Editing an antibody against a sigma-70 region 2 domain protein

The target was an RNA polymerase sigma-70 region 2 domain-containing protein from Actinomycetes: MRGKDPGRLSARSNPTLKDRPMLMALAFRMVGSTHDAEDVVQETYARWYAMSPSARAGIKSATAWLVRVAGRICLDHLGSARVRREKYTGEWLP

The starting antibody Fv, with its heavy chain (HC) and light chain (LC) each numbered sequentially: VH: QVQLQESGPGLVKPSETLSLTCTVSGGSNDWGKYYYGWIRQPPGKGLEWIGSIAYIGLTDYNPSLKSRVTISVDTSKNQFSLKMNSMTAADTAVYYCARERKPKGKRRYYWNNRPIEYWGQGTLVTVSS VL: QSALTQPPSVSGAPGQRVAISCTGSSAIISANNDVHWYQQLPRTAPKLLIYGNSKRPSGVPDRFSGSQSGTSASLVITGLQPEDEADYFCQSIEVNSLAEVFGTGTKVTVL

Folding the sequences together gives this model.
Amino acid sequence: MRGKDPGRLSARSNPTLKDRPMLMALAFRMVGSTHDAEDVVQETYARWYAMSPSARAGIKSATAWLVRVAGRICLDHLGSARVRREKYTGEWLP
Amino acid sequence: QVQLQESGPGLVKPSETLSLTCTVSGGSNDWGKYYYGWIRQPPGKGLEWIGSIAYIGLTDYNPSLKSRVTISVDTSKNQFSLKMNSMTAADTAVYYCARERKPKGKRRYYWNNRPIEYWGQGTLVTVSS
Amino acid sequence: QSALTQPPSVSGAPGQRVAISCTGSSAIISANNDVHWYQQLPRTAPKLLIYGNSKRPSGVPDRFSGSQSGTSASLVITGLQPEDEADYFCQSIEVNSLAEVFGTGTKVTVL
């Protein structure tokens, strides 16, 4: 479960929960299951709150940052899911 | 073996646009698994990341270059490309294309930045009138 | 210029130990993000030398080692060899801009 710090929320340096439905929709489109999409969104926010306050203060758009990070996590998931679901044939494994 | 090869002009006039293409060949190349990047190195100087793209259109650009850089992918040709507008003498450099490895490891608030596993040979681009 | 600072040069005799530091802000180097290292031999493309702070790709000798602590990372070469004469670059990501950042580079000279 991601760590929340409600006492540090601000419009500029802490994303609001209003971004969560949009992030869920984007993640679901990429990974194809609600469970996996929830994991992506949870990790995205976990990374946001793991940043130091000074690093977070340098972010101009929290929404843009969250979208970019969620996309990165989705790509990692897609690579892992494809490898696990296929019988090994050698054609797409390095 | 995955191989990357840059192609494009070696000479560009000031104020013009650089256009480079990287062809990805050999080995298994699943565009959905990897990020593809451009890095440059002025002669005798260090490395500067220009930007990276994933197949789904997710791009990240060096903030200092973002206003004049576009990276794109054409999977039907196994290529990705760099355009850089408004070239100046300061942009003279060797330009490398690259494929970034997908990060491995734990994900919980651990930021796994991607190492660059495969580099092209590089192509010198000179900006001169 | 670069947000990751390395010494411009280090040198050692064959067989000696050299260390290269890589220092940045907590947005670039922290316990939560990895540092990678690249070796660039003269007039060649860089190659991945160390990833994930301390892991060696296949083919990289174990005399190369990496570590990270606080806002600093280190590459150590033990048993220095003439073929180790090269430029070495650290790399990380700045988590607020999501920019990949290379260190300023260190030339290793073998005496």

Binding was never measured, so every structure and outcome here is a computed prediction.

Step 1. HC Asp60Ser/Arg107Gly was predicted to be damaging. In CDR-H2, HC Asp60 had formed salt bridges with target Arg68 and Arg72, whereas the neutral serine only grazed Arg72 and the antibody settled differently. Position 107, in CDR-H3, had no lasting contact as either residue. The lost charge pairing is the likelier cause, although glycine may also have loosened its loop.

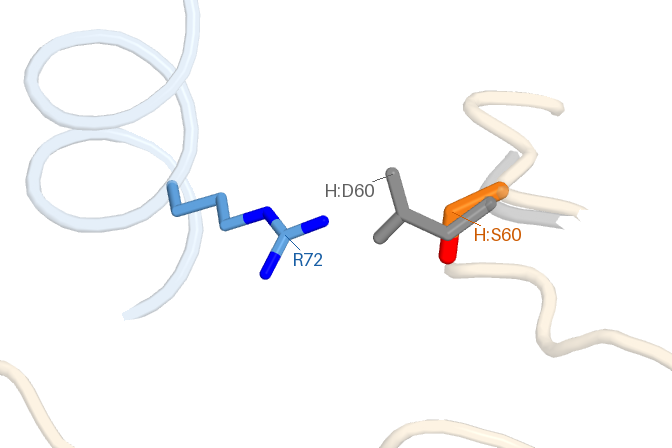
HC Asp60Ser near target Arg72, with the old binder laid onto the new pose, the old side chain in gray, the new one in orange and target residues in blue. Throughout, dashed lines are the polar contacts of just the one model drawn; the text goes by what most predictions agree on, which may be fewer bonds.

Step 2. HC Pro103Tyr/LC Val95Ile was expected to hurt. HC Pro103 had rested against target Asp76, while LC Val95 in CDR-L3 touched target Met51 and hydrogen-bonded through its backbone to Trp65. The variant could not be placed reliably, so its contacts offer no explanation. Both edits added bulk, and one removed a rigid proline, but neither can be singled out.

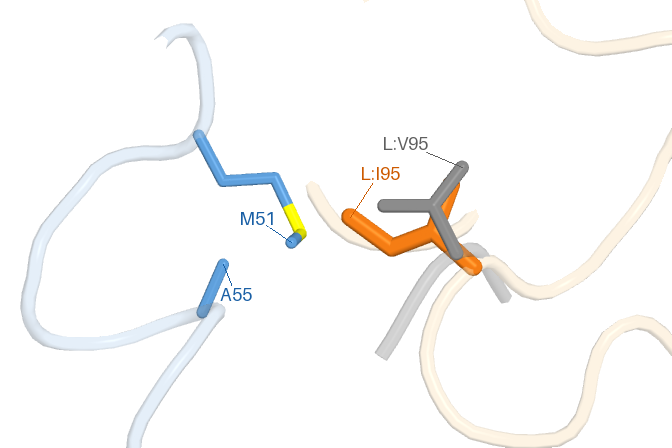
LC Val95Ile with target Met51 and Ala55.

Step 3. HC Trp111Phe was predicted to be tolerated, with no clear gain to justify keeping it. The CDR-H3 tryptophan had lain against target Arg47 and Val69. In an adjusted binding position, phenylalanine kept Arg47 and met Trp65 instead of Val69. A smaller aromatic ring could apparently cover this largely nonpolar patch about as well.

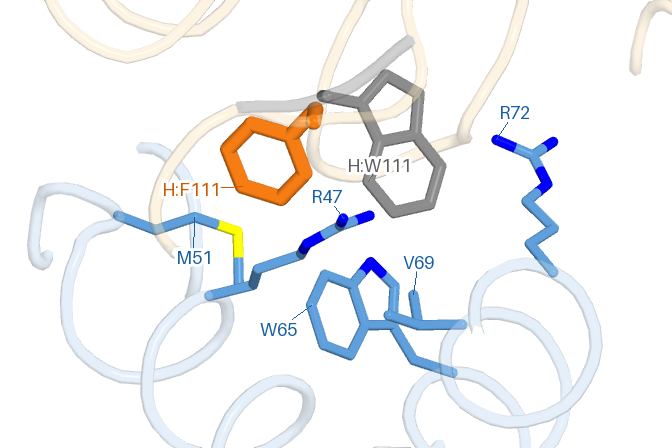
HC Trp111Phe among target Arg47, Met51, Trp65, Val69 and Arg72.

Step 4. HC Leu58Gly made little predicted difference, and the starting design stayed in place. The CDR-H2 leucine had leaned on target Gly71, and glycine made no consistent contact. As the antibody repositioned, HC Tyr109 let go of target Glu43 and Ala46, while HC Tyr35 gained a hydrogen bond to target Asp76. Such exchanges may have roughly cancelled.

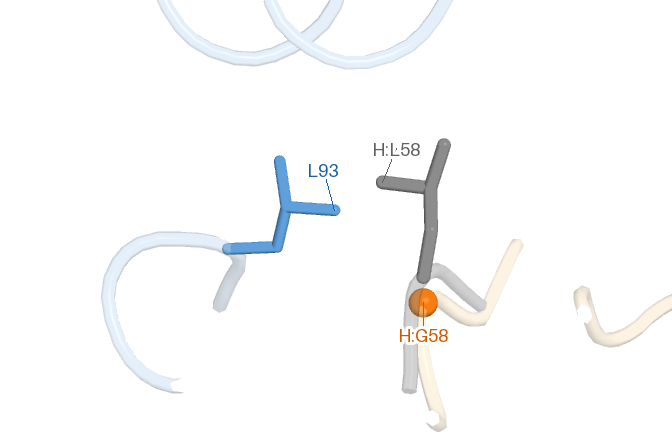
HC Leu58Gly and target Leu93, with the old binder laid onto the new pose.

Step 5. The prediction for HC Arg114Trp was a damaging one. This CDR-H3 arginine had sat close to target Arg72, an unfavorable meeting of positive charges, and tryptophan replaced that with a nonpolar contact to target Leu75. However, the antibody moved, and HC Pro103 and Tyr109 lost their target partners. The bulky ring may have cost more across the loop than it gained locally.

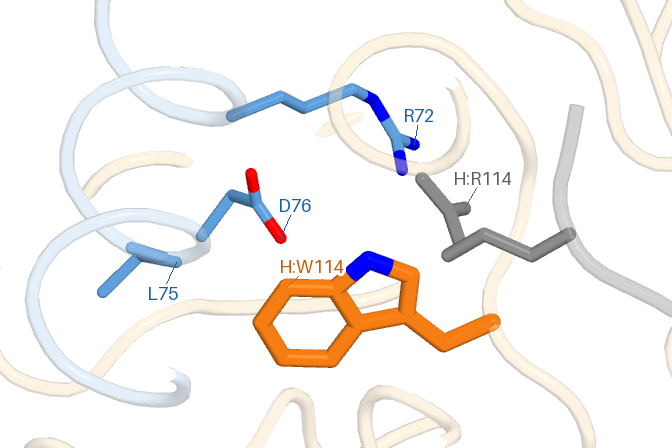
HC Arg114Trp beside target Arg72, Leu75 and Asp76.

Step 6. HC Gly32Val was predicted to be advantageous, and it became part of the best design so far. The CDR-H1 glycine had only brushed target Leu75, whereas valine sat against target Leu78. Giving that helical leucine a compact hydrophobic partner plausibly explains the gain. HC Leu58 also reached target Leu75, although HC Ile56 lost target Met30.

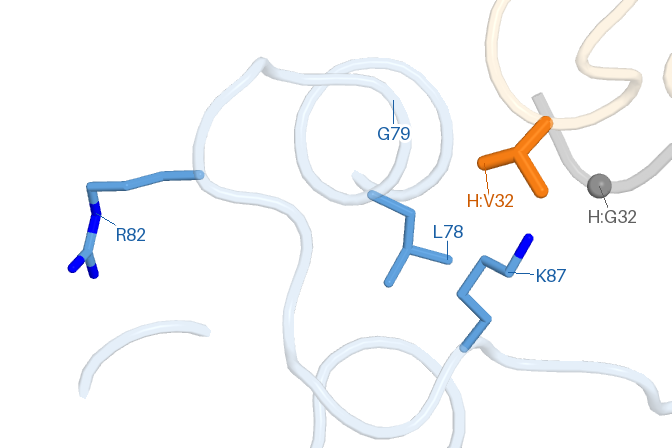
HC Gly32Val with target Leu78, Gly79, Arg82 and Lys87.

Step 7. HC Lys33Ser/Leu58Asp was expected to hurt badly. HC Lys33 had made only marginal contact with target Gly79, but HC Leu58 by now lay against target Gly71, Leu75 and Trp92. No dependable arrangement emerged for the variant. Since glycine had been tolerated at 58, placing a charge on this nonpolar surface is a better suspect than losing leucine, though the serine may share the blame.

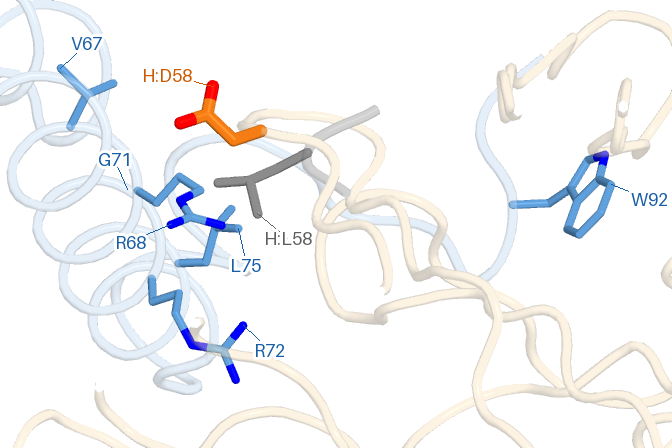
HC Leu58Asp with target Val67, Arg68, Gly71, Arg72, Leu75 and Trp92.

Step 8. HC Val32Met/Gly57Leu was predicted to be strongly damaging. Methionine gave up valine's contact with target Leu78 and merely skimmed Gly79. At 57 in CDR-H2, where glycine had made no regular contact, leucine just reached target Leu75, and neighboring HC Ile56 lost its own contact there. Either larger side chain could have spoiled the fit along this helix.

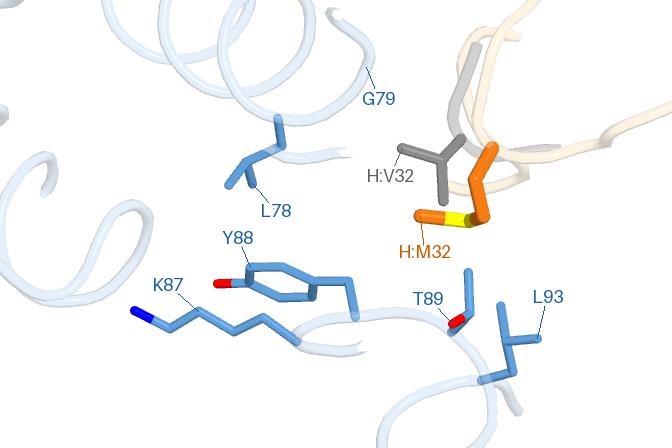
HC Val32Met with target Leu78, Gly79, Lys87, Tyr88, Thr89 and Leu93.

Step 9. A heavily damaging effect was also predicted for HC Asp60Glu/Arg108Phe. HC Asp60 had paired with target Arg68 and Arg72, and HC Arg108 in CDR-H3 with target Glu43. The variant's placement was too uncertain to read new contacts from. Glutamate keeps the charge but reaches farther, while phenylalanine cannot form a salt bridge, so either pairing may have suffered.

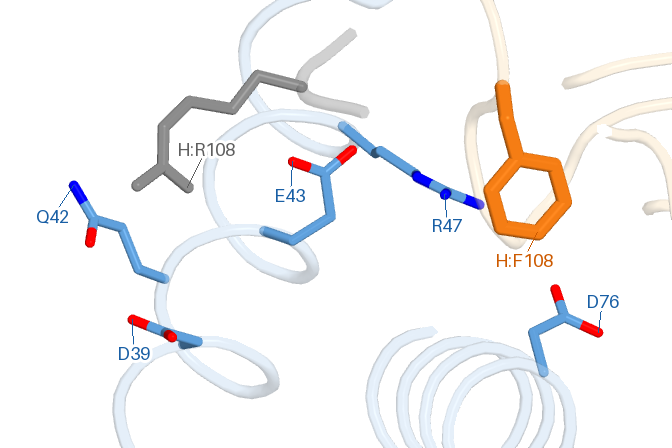
HC Arg108Phe with target Asp39, Gln42, Glu43, Arg47 and Asp76, the variant laid onto the earlier design's pose.

Step 10. HC Lys33Gly/LC Asn96Ile was expected to help, and both edits were carried forward alongside HC Val32. LC Asn96 had hydrogen-bonded to the backbone of target Ala55 and touched Ile59. Isoleucine instead nestled against Ala55, Gly58 and Ile59, a patch suited to a hydrophobic side chain. HC Gly33 lightly touched target Leu75, Leu78 and Gly79, where lysine had grazed only Gly79. Elsewhere, HC Arg114 gained a salt bridge to target Asp76. Neither edit was tested alone, so the credit cannot be divided.

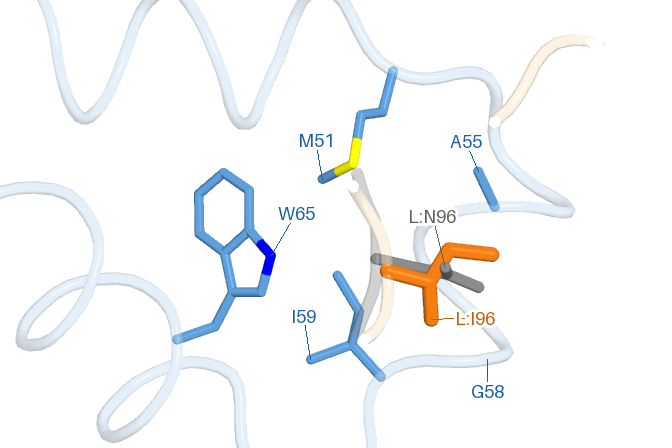
LC Asn96Ile among target Met51, Ala55, Gly58, Ile59 and Trp65.

Step 11. HC Tyr109Thr/LC Ser97Thr was predicted to be damaging. The CDR-H3 tyrosine had covered target Ala46 and Ala50 and made a backbone hydrogen bond to Glu43, all of which threonine lost. LC Thr97 preserved serine's backbone bond to target Arg68. That points to the missing ring as the probable cause, since small alanines leave a flat surface for it to lie on.

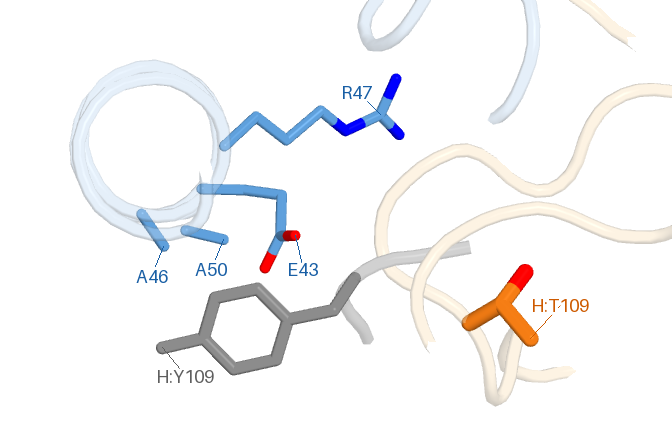
HC Tyr109Thr with target Glu43, Ala46, Arg47 and Ala50.

Step 12. HC Asn112Ser was expected to hurt. In the best design so far, this CDR-H3 asparagine had no persistent target contact, and serine came only just within reach of target Asp76. The contacts do not account for the result, though asparagine may have supported the loop's shape.

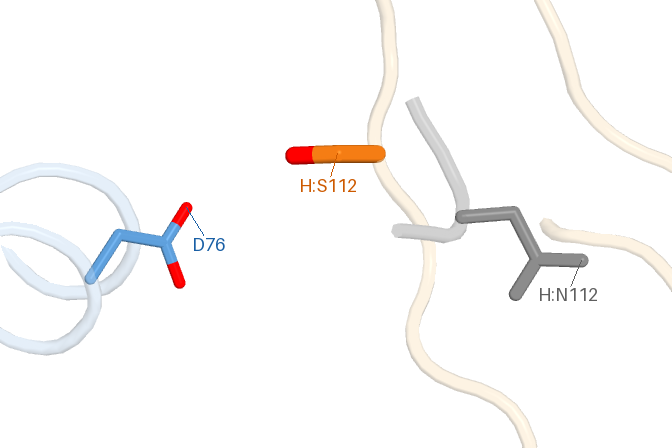
HC Asn112Ser near target Asp76.

Step 13. HC Arg114Lys was likewise predicted to be damaging. Arginine had both paired with target Asp76 and rested against Leu75, and lysine kept only the salt bridge. HC Arg108 also lost its pairing with target Glu43. With tryptophan having fared poorly too, the site seems to suit arginine's particular combination of shape and charge.

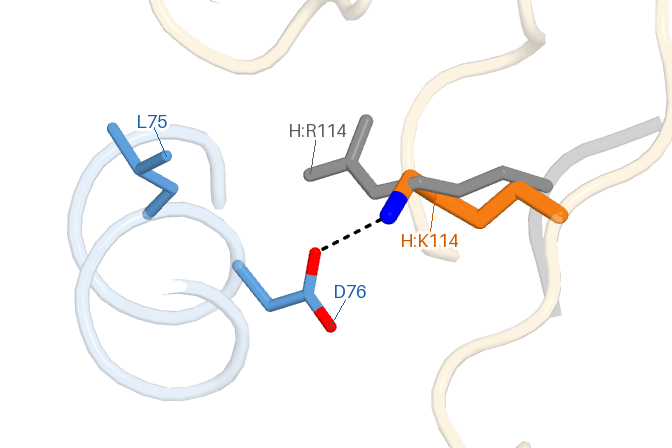
HC Arg114Lys beside target Leu75 and Asp76.

Step 14. HC Leu58Ile/Arg108Pro was expected to hurt substantially. Leucine had contacted target Gly71, Arg72 and Trp92, while isoleucine met Met30 instead. Proline abolished the salt bridge to target Glu43 and may have constrained CDR-H3. The antibody also changed position, losing the backbone hydrogen bond between HC Ile56 and target Trp92. Either edit could have driven the decline.

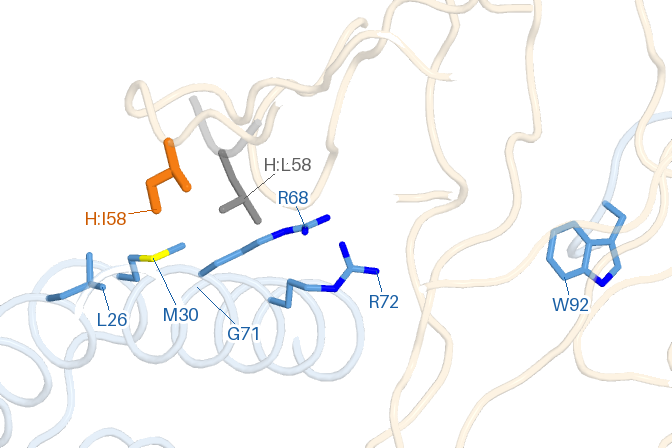
HC Leu58Ile with target Leu26, Met30, Arg68, Gly71, Arg72 and Trp92.

Step 15. For HC Trp111Gln, the predicted damage was large. Tryptophan had nested against target Arg47, Trp65 and Val69, whereas glutamine offered only a hydrogen bond to Arg47. The complex rearranged, and HC Arg108 and Tyr109 lost their bonds to target Glu43. Given that phenylalanine had been tolerated earlier, a broad nonpolar ring appears to be what matters here.

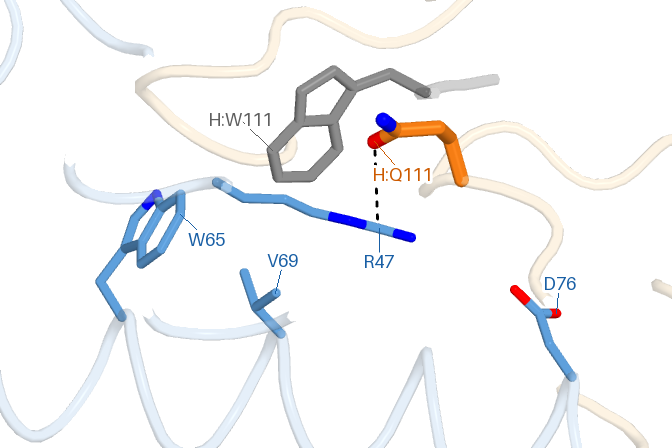
HC Trp111Gln with target Arg47, Trp65, Val69 and Asp76.

Step 16. HC Lys102Glu was predicted to be severely damaging. The CDR-H3 lysine had lain against target Gly79. Glutamate kept that contact, added Val83 and formed a salt bridge with Arg82, but HC Ile56 and Leu58 both lost target Trp92. The local contacts alone do not explain the outcome, and the new pairing may have come at the expense of CDR-H2's fit.

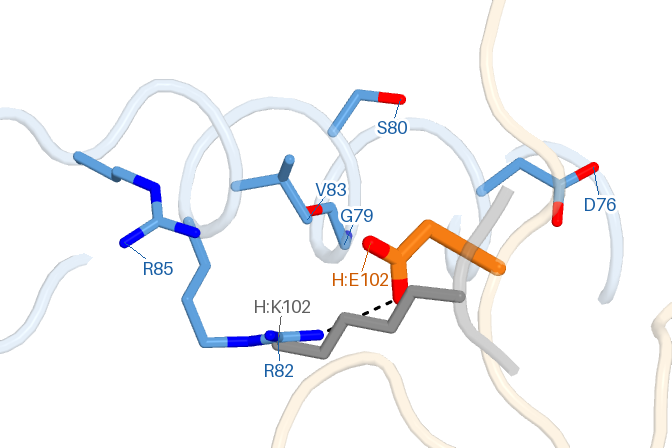
HC Lys102Glu with target Asp76, Gly79, Ser80, Arg82, Val83 and Arg85.

The best design overall was the one from step 10, carrying HC Gly32Val/Lys33Gly and LC Asn96Ile. It was predicted to be far better than the start, with moderate confidence in its modelled interface.

Its sequences: VH: QVQLQESGPGLVKPSETLSLTCTVSGGSNDWVGYYYGWIRQPPGKGLEWIGSIAYIGLTDYNPSLKSRVTISVDTSKNQFSLKMNSMTAADTAVYYCARERKPKGKRRYYWNNRPIEYWGQGTLVTVSS VL: QSALTQPPSVSGAPGQRVAISCTGSSAIISANNDVHWYQQLPRTAPKLLIYGNSKRPSGVPDRFSGSQSGTSASLVITGLQPEDEADYFCQSIEVISLAEVFGTGTKVTVL

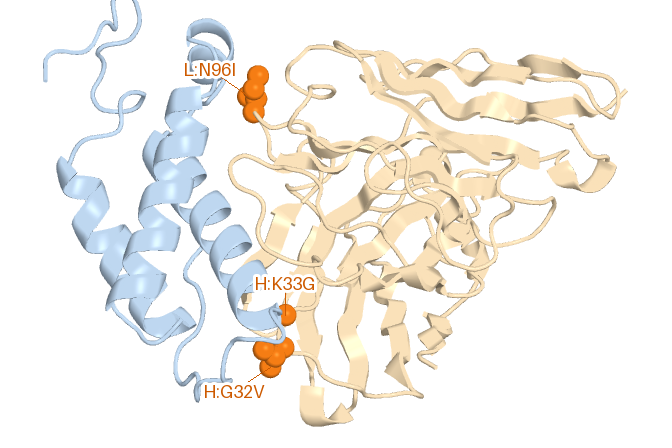
The whole final complex, with the target in pale blue, the binder in pale orange and the side chains that differ from the start as orange spheres.

For this target, the predictions favor compact hydrophobic side chains on exposed nonpolar patches: HC Val32 against target Leu78 and, in combination with HC Gly33, LC Ile96 against target Ala55, Gly58 and Ile59. They favor an aromatic ring at HC 111 against target Arg47, Trp65 and Val69, and probably at HC 109 over target Ala46 and Ala50. HC Ile56 and Leu58 held the surface around target Trp92, while LC Leu98 lay against target Trp65, Arg68 and Val69 and was never varied.

Among the charges, the predictions favor keeping HC Arg114 at target Asp76. They also support HC Asp60 at target Arg68 and Arg72, and HC Arg108 at target Glu43, although those two were only changed alongside other edits. They argue against glutamine at HC 111, glutamate at HC 102, serine at HC 112 and, less certainly, a charge at HC 58 or extra bulk at HC 32 and 57. A new contact was no guarantee of a predicted gain, particularly when contacts in other parts of the interface were lost with it.